Designing a nanobody against phosphoribosylglycinamide formyltransferase

The target is phosphoribosylglycinamide formyltransferase from unclassified Candidatus Omnitrophota.

Target sequence: MTKRSPVKLAVFCSGFGSNFQAILDAARRKKISARVALMVCDNPRAPALLRARRHRVPVVLVEPRLFKTRENYERFLGRILKNQEVDAVVLAGFMRIFSPVFIRAFRGRILNVHPSFLPRFKGARAIEDAFRAKAKETGVSVHLVTETVDAGPILLQRKVKILKTDTLKTLTAKIHKVEHQIYPLAIQQFIQRRGKNVKGRH

Starting nanobody, numbered sequentially along the chain: QVQLVESGGGLVQAEGSLRLSCLVSGDSFSRAILGWYRQAPGKQREFVARIYIFNITLYADSVRGRFTISKDNSKKTLYLQMGSLQPEDTAVYYCRLFTGGSYWGQGTQVTVSS

Backbone model:
Amino acid sequence: MTKRSPVKLAVFCSGFGSNFQAILDAARRKKISARVALMVCDNPRAPALLRARRHRVPVVLVEPRLFKTRENYERFLGRILKNQEVDAVVLAGFMRIFSPVFIRAFRGRILNVHPSFLPRFKGARAIEDAFRAKAKETGVSVHLVTETVDAGPILLQRKVKILKTDTLKTLTAKIHKVEHQIYPLAIQQFIQRRGKNVKGRH
Amino acid sequence: QVQLVESGGGLVQAEGSLRLSCLVSGDSFSRAILGWYRQAPGKQREFVARIYIFNITLYADSVRGRFTISKDNSKKTLYLQMGSLQPEDTAVYYCRLFTGGSYWGQGTQVTVSS
């Protein structure tokens, strides 16, 4: 008998949640063969929490400050994710860098979107750095998370032109639009590769 | 509208036990994250315990092993069973509900005498 349970995603957010919304919309329209099983949030004031409520997505709100160490926080999250049989972690504006504890527990199953054409413009200020460098292009990269920040295997990328008429605001808007387009596509490709690997593994 | 009403506070001797209840009105209870906080006079409000929709619990170190958080979805009631009470547990205890936003009860006084 073939397995009929959909792939379960946990989406991690700290803020506004526009990528979270794009993933929810894609799942609802069956553009990704997965269910958003829960949303994990570290910020009780995150606007993304209202998106989860509207879409009836279970929320795991856990503030890191309740834990003595980052590793204890991550072990608690890992226990919840394993209990809920989460297949993949999708970072969607989650502002924390994981320790090896979490990365190893979910090795090969943590996705992130970065607002540059990696390996260029790594780091938290990627959009601003590309703009200030007067680069003619940047991009959006979806990658697997490894212990090396912004250096994991690339799943999907797309270039974004920076026009002479762009401001930081217009460039940021262009990048977010591309994120909303390619992140669901990359998630779907990831799911399809996992399915092939399970059936074709030797 | 979500309303939270705590009850079960009172005066208890050290090493005694007490059970707090929090009745939640509205339709958010079963999907919410529920918790207890406390505030002693002149102190900041501090975390005590939390229960998630999956019945996974989290406790402050100061109460671990002495307090038990639980809930009854049919009665829409959150509980805090407090054992081995000490004078340092004296505080106003508040229940809190998270469901896209945060809601607080008005609190119930717990006083532990030596």

Every structure, gain, loss and tie below is a computational estimate, not a measurement.

Q: In trial 1, how does F54L/I56S/G100S compare with the starting nanobody, the initial working design?

A: It ranks far lower, with no reliable docking. In CDR2, binder Phe54 rests against target Pro58, Ile80 and Gln84, and binder Ile56 against target Phe76, Ile80 and Asn83. Polar serine at 56 probably covers that oily patch poorly, though the three mutations cannot be separated.

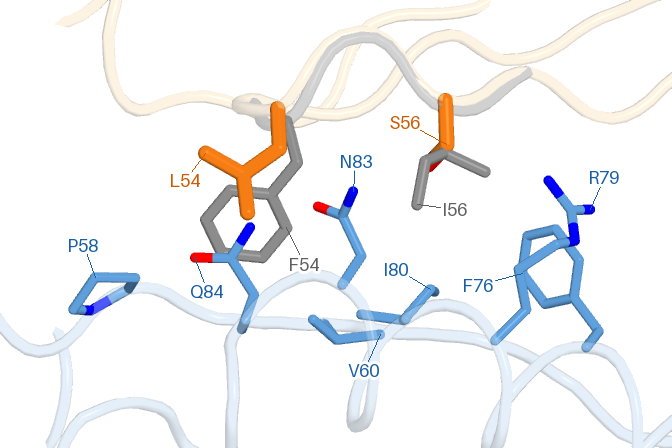
F54L and I56S overlaid on the earlier pose near target Pro58, Phe76 and Ile80, with old side chains gray, new ones orange and target residues blue. In every panel, a dashed line is a polar contact in that particular model; the text follows the consensus of the predictions, so the two can differ.

Q: What does I33V/G100N do in trial 2?

A: It brings a large predicted loss and an uncertain pose. Binder Ile33, in CDR1, lies along the target strand at Val59, Val60 and Leu61; valine offers less surface and adds no polar group. In CDR3, asparagine may crowd the spot where Gly100 grazes target Leu49, Leu50 and Arg53.

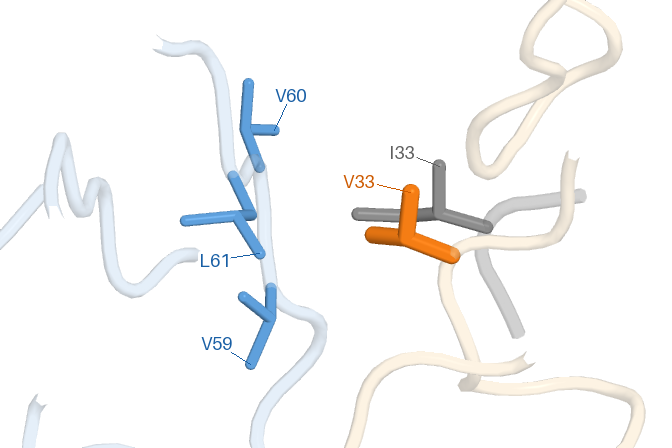
I33V beside target Val59, Val60 and Leu61.

Q: How does L58D/F98L fare in trial 3?

A: It is far inferior by the score and cannot be placed reliably. Binder Leu58 meets target Phe67 and Phe76, where burying a charged aspartate would likely be costly. Binder Phe98 also gives up the ring it holds against target Leu61.

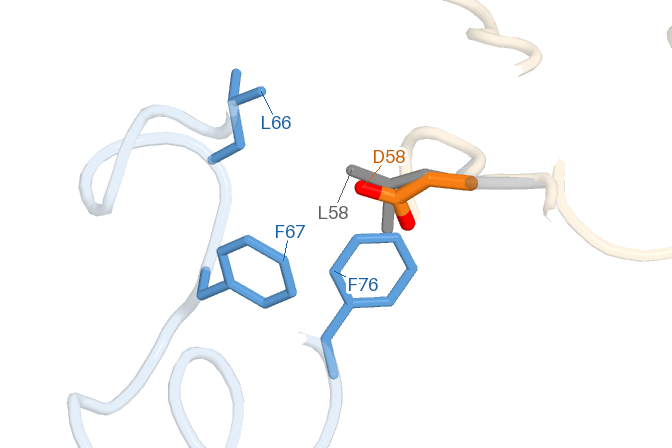
L58D overlaid on the earlier pose near target Leu66, Phe67 and Phe76.

Q: Trial 4 tests I33V/R50K/F54Y. What happens?

A: Predicted affinity decreases sharply, and no clear pose emerges. Binder Arg50, in CDR2, forms a salt bridge with target Glu63 and a hydrogen bond to the target's Leu61 backbone. Lysine keeps the charge but may not manage both bonds. The other mutations could also contribute.

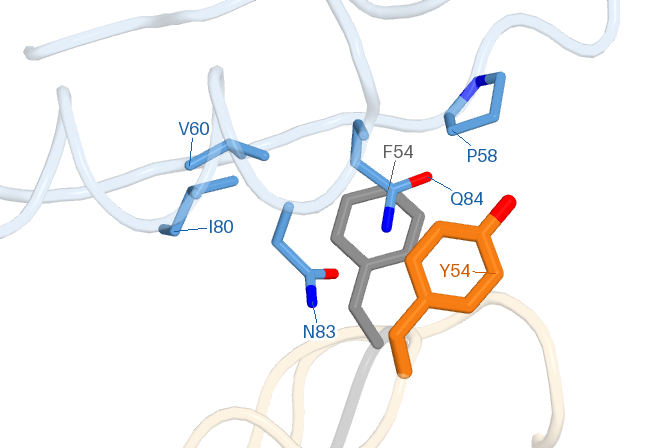
F54Y overlaid on the earlier pose near target Pro58, Ile80 and Gln84.

Q: Where does S28N/R50G/I56P rank in trial 5?

A: Far lower, without a dependable pose. Binder Ser28 only brushes target Arg53, so the other positions are likelier causes: glycine cannot make Arg50's side-chain bonds, and proline at 56 may distort CDR2.

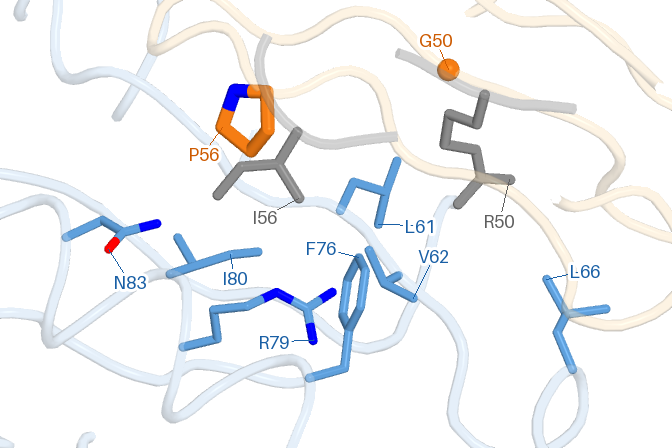
I56P and R50G near target Leu61, Phe76 and Ile80.

Q: What follows from R31N/Y103W in trial 6?

A: The ranking is about unchanged, and the working design stays. Binder Arg31 leans on target Arg56 and hydrogen-bonds to its backbone, whereas Asn31 makes no lasting contact. Either ring at binder position 103 just skims target Arg53. Arg31's contacts seem dispensable here.

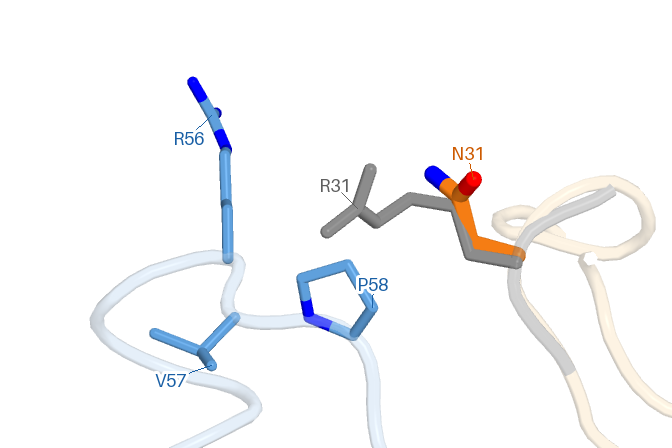
R31N beside target Arg56, Val57 and Pro58.

Q: What is the effect of S28F/L58F/F98Y in trial 7?

A: The variant is much less likely to bind, by the model, and its placement is uncertain. Phenylalanine at 58 stays hydrophobic but may fit poorly beside target Phe67 and Phe76. Binder position 98 also gains a hydroxyl near target Leu61, so the cause is unresolved.

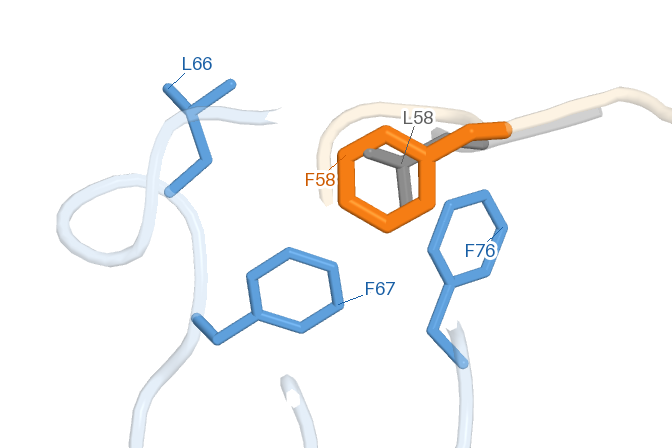
L58F beside target Leu66, Phe67 and Phe76.

Q: How does Y52S/I56Q/G100Y perform in trial 8?

A: It is a large predicted loss, with no settled pose. Binder Tyr52, in CDR2, covers target Val60, Val62 and Phe76 and hydrogen-bonds to the target's Leu61 backbone. Polar replacements at both 52 and 56 plausibly strip the hydrophobic center of the interface.

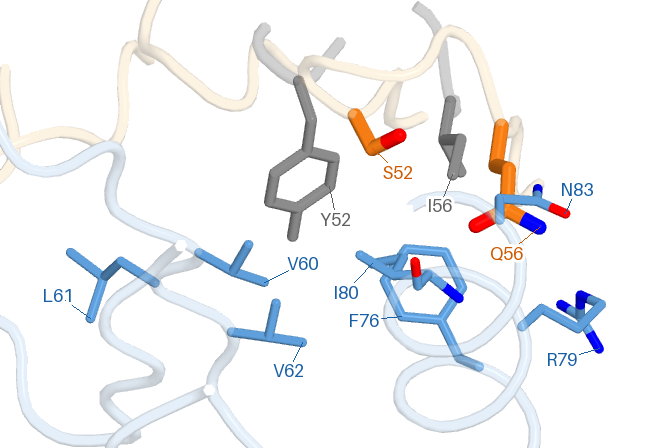
I56Q and Y52S near target Val60, Val62, Phe76 and Ile80.

Q: Trial 9 introduces Y52K/G100L. How does it rank?

A: Far lower, and the docking is unreliable. Lysine would bring a charge to the nonpolar target surface that binder Tyr52 covers, while leucine adds bulk at binder position 100. Either could be responsible.

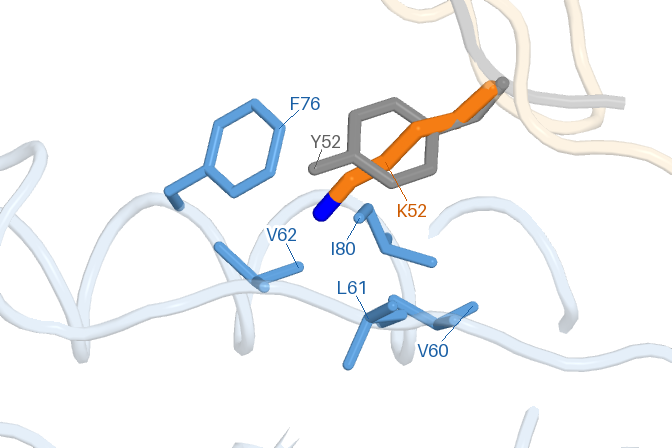
Y52K overlaid on the earlier pose near target Val60, Val62 and Phe76.

Q: What comes of R50K/F54Y/I56R in trial 10?

A: Predicted affinity decreases steeply, leaving no trustworthy pose. R50K and F54Y recur from trial 4 and remain entangled. Arginine at binder position 56 adds a charge facing target Phe76 and Ile80, with possible repulsion from target Arg79.

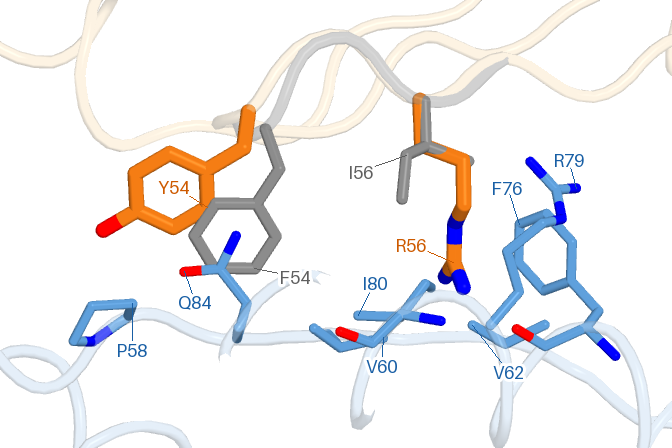
F54Y and I56R overlaid on the earlier pose near target Phe76, Arg79 and Ile80.

Q: What does Y52F/F54G do in trial 11?

A: It is far superior by the score and becomes the working design. Binder Phe52 loses the hydrogen bond to target Leu61 but keeps target Val60, Val62 and Phe76 and adds Ile80. Binder Gly54 only grazes target Asn83 and Gln84, while binder Ile53 now reaches target Gln84 and binder Ile56 reaches target Arg79. Removing the ring at 54 may let CDR2 settle closer, though the mutations share the credit.

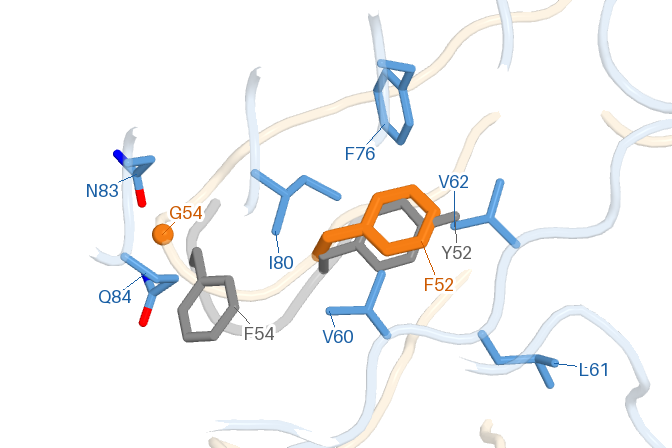
Y52F and F54G near target Val60, Phe76, Ile80 and Gln84.

Q: In trial 12, how does F52V/T99R compare with that design?

A: It ranks about level and is not adopted. Binder Val52 retains target Val60, Val62 and Phe76 but loses Ile80. Binder Arg99 lies against target Arg53, which Thr99 hardly reaches, but brings like charges together. With neighboring contacts shifting too, gains and losses may cancel.

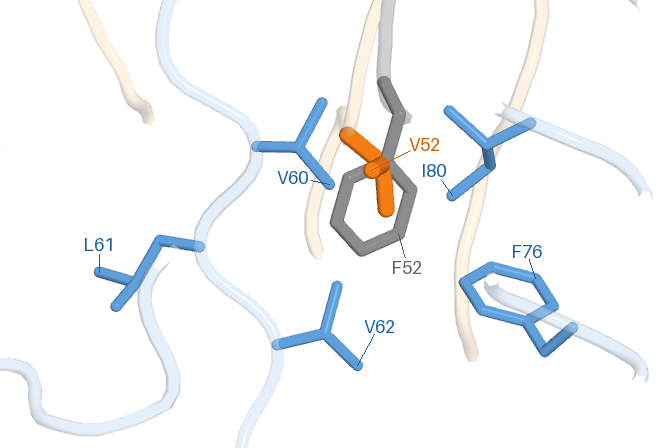
F52V beside target Val60, Val62, Phe76 and Ile80.

Q: How does I33T/F52I fare in trial 13?

A: Predicted affinity increases, and both mutations are carried forward. Binder Thr33 trades Ile33's nonpolar contacts with target Val59 and Val60 for hydrogen bonds to the target backbone at Val59 and Leu61, still touching Leu61. Similarly sized valine lacks the hydroxyl to do this. Binder Ile52 holds target Val60, Phe76 and Ile80 but loses Val62. In CDR1, Asp27 gains a salt bridge with target Arg56, and Arg31 gains contact with target Pro58 and a backbone bond to target Val59. The added polar bonds may explain the gain.

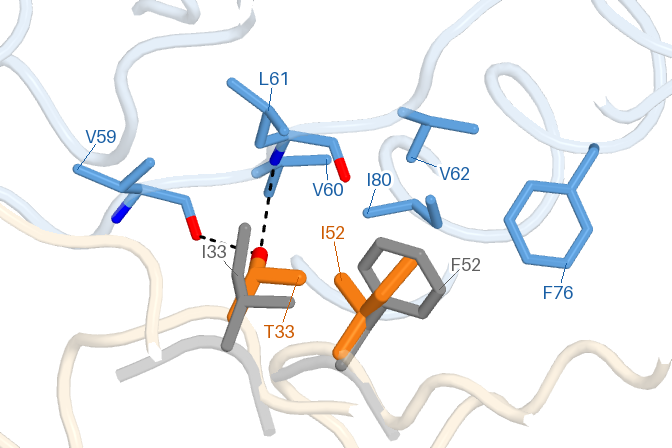
F52I and I33T near target Val59, Val60, Leu61 and Phe76.

Q: Trial 14 tests L58F/F98I. What results?

A: A large predicted loss, without a credible pose. By now binder Leu58 fits against target Leu66, Phe67 and Phe76, and binder Phe98 against target Pro44 and Leu61. Shape may matter at either site, since both replacements remain hydrophobic.

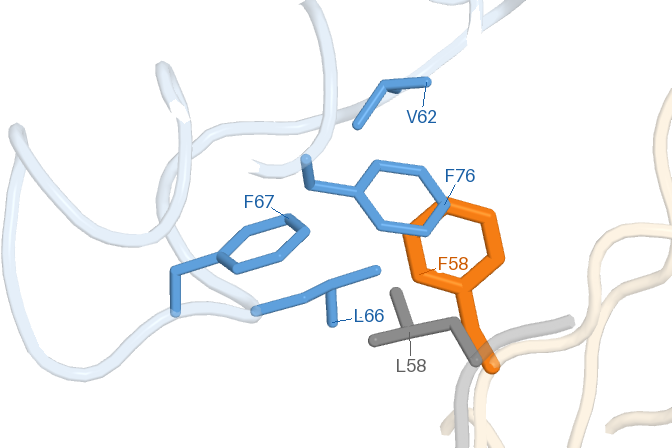
L58F near target Val62, Leu66, Phe67 and Phe76.

Q: Where does I52T/G100L stand in trial 15?

A: It ranks far lower and docks uncertainly. Threonine would put a hydroxyl where binder Ile52 meets target Val60, Phe76 and Ile80. Similarly sized valine is tolerated in trial 12, which points toward polarity, unless G100L is the cause.

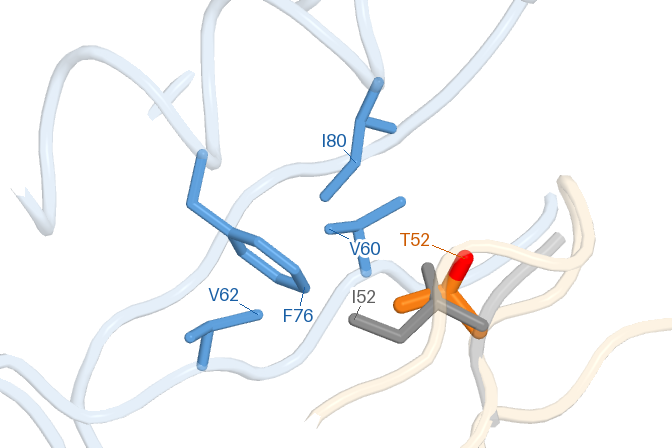
I52T overlaid on the earlier pose near target Val60, Phe76 and Ile80.

Q: What is the effect of S28G/I52F/T99W in trial 16?

A: The variant is more likely to bind, by the model, and becomes the working design. Binder Phe52 recovers target Val62. Where binder Thr99 skims target Leu49 and Arg53, Trp99 spreads across target Arg53, Arg56, Val57 and Val59, its backbone hydrogen-bonding to Arg53. A broad, uncharged ring plausibly suits these arginines and valines. Binder Gly28 makes no lasting contact, binder Asp27 adds a salt bridge to target Arg53, and binder Ile56 loses target Arg79. No mutation's share is isolated.

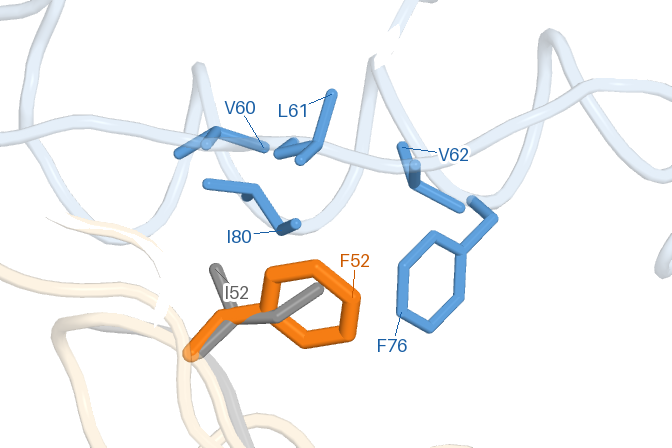
I52F beside target Val60, Val62, Phe76 and Ile80.

Q: How does F52Y/G100R/Y103R perform in trial 17?

A: It is inferior by the score and is set aside. Binder Tyr52 restores the bond to target Leu61's backbone, and binder Arg100 touches target Pro47. However, binder Tyr103's hydrogen bond and Asp27's salt bridge to target Arg53 disappear, as does binder Trp99's contact with target Val57. Added positive charge probably suits this arginine-rich region poorly.

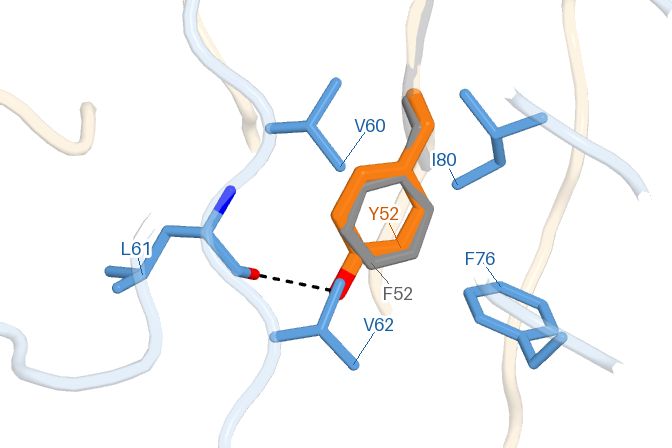
F52Y beside target Val60, Leu61, Val62 and Phe76.

Q: What does D27G/R31F/G100Y do in trial 18?

A: Predicted affinity decreases, so the working design stays. Binder Phe31 preserves Arg31's contacts, but binder Gly27 forfeits the salt bridges to target Arg53 and Arg56. Binder Tyr100 presses against target Leu49, Leu50 and Arg53, while Trp99 loses target Arg56, Val57 and its bond to Arg53. Bulk at 100 may displace its neighbor.

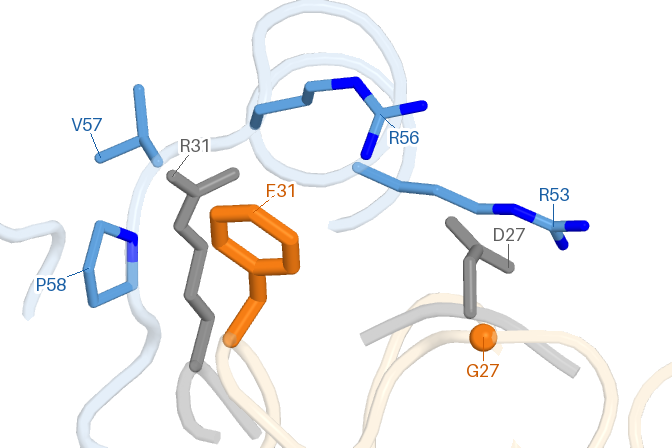
R31F and D27G near target Arg53, Arg56 and Pro58.

The best design overall comes from trial 16. It carries S28G/I33T/Y52F/F54G/T99W, ranks far higher than the start and has a confidently predicted interface.

Final sequence: QVQLVESGGGLVQAEGSLRLSCLVSGDGFSRATLGWYRQAPGKQREFVARIFIGNITLYADSVRGRFTISKDNSKKTLYLQMGSLQPEDTAVYYCRLFWGGSYWGQGTQVTVSS

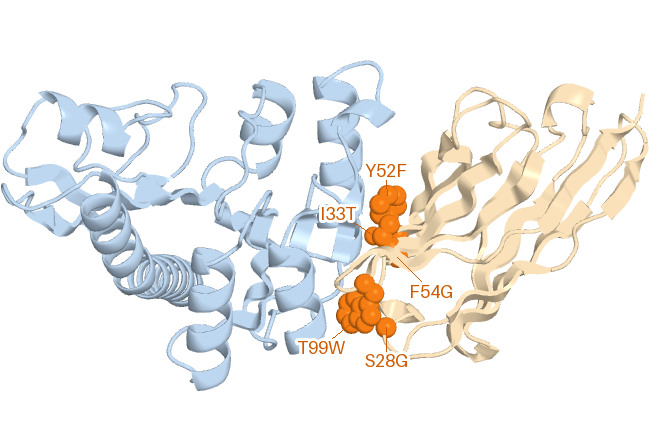
The whole final complex, with the target pale blue, the binder pale orange and side chains that differ from the start as orange spheres.

The predictions favor hydrophobic cover for target Val60, Val62, Phe67, Phe76 and Ile80, supplied by binder Phe52, Ile56 and Leu58, with glycine at 54. Along the target's Val59 to Glu63 stretch, they favor binder Thr33 for backbone hydrogen bonds, Arg50 for the salt bridge and Phe98 against Leu61. Target Arg53 and Arg56 suit an acidic residue at binder position 27 and tryptophan at 99, with Tyr103 bonding to Arg53. In the framework, binder Phe47 meets target Leu66 and binder Asp61 pairs with target Lys68.

The predictions disfavor small polar or charged side chains at binder positions 52, 56 and 58, and any replacement tried for Arg50, Phe98 or Gly100. Because mutations always come in groups, these preferences remain inferences.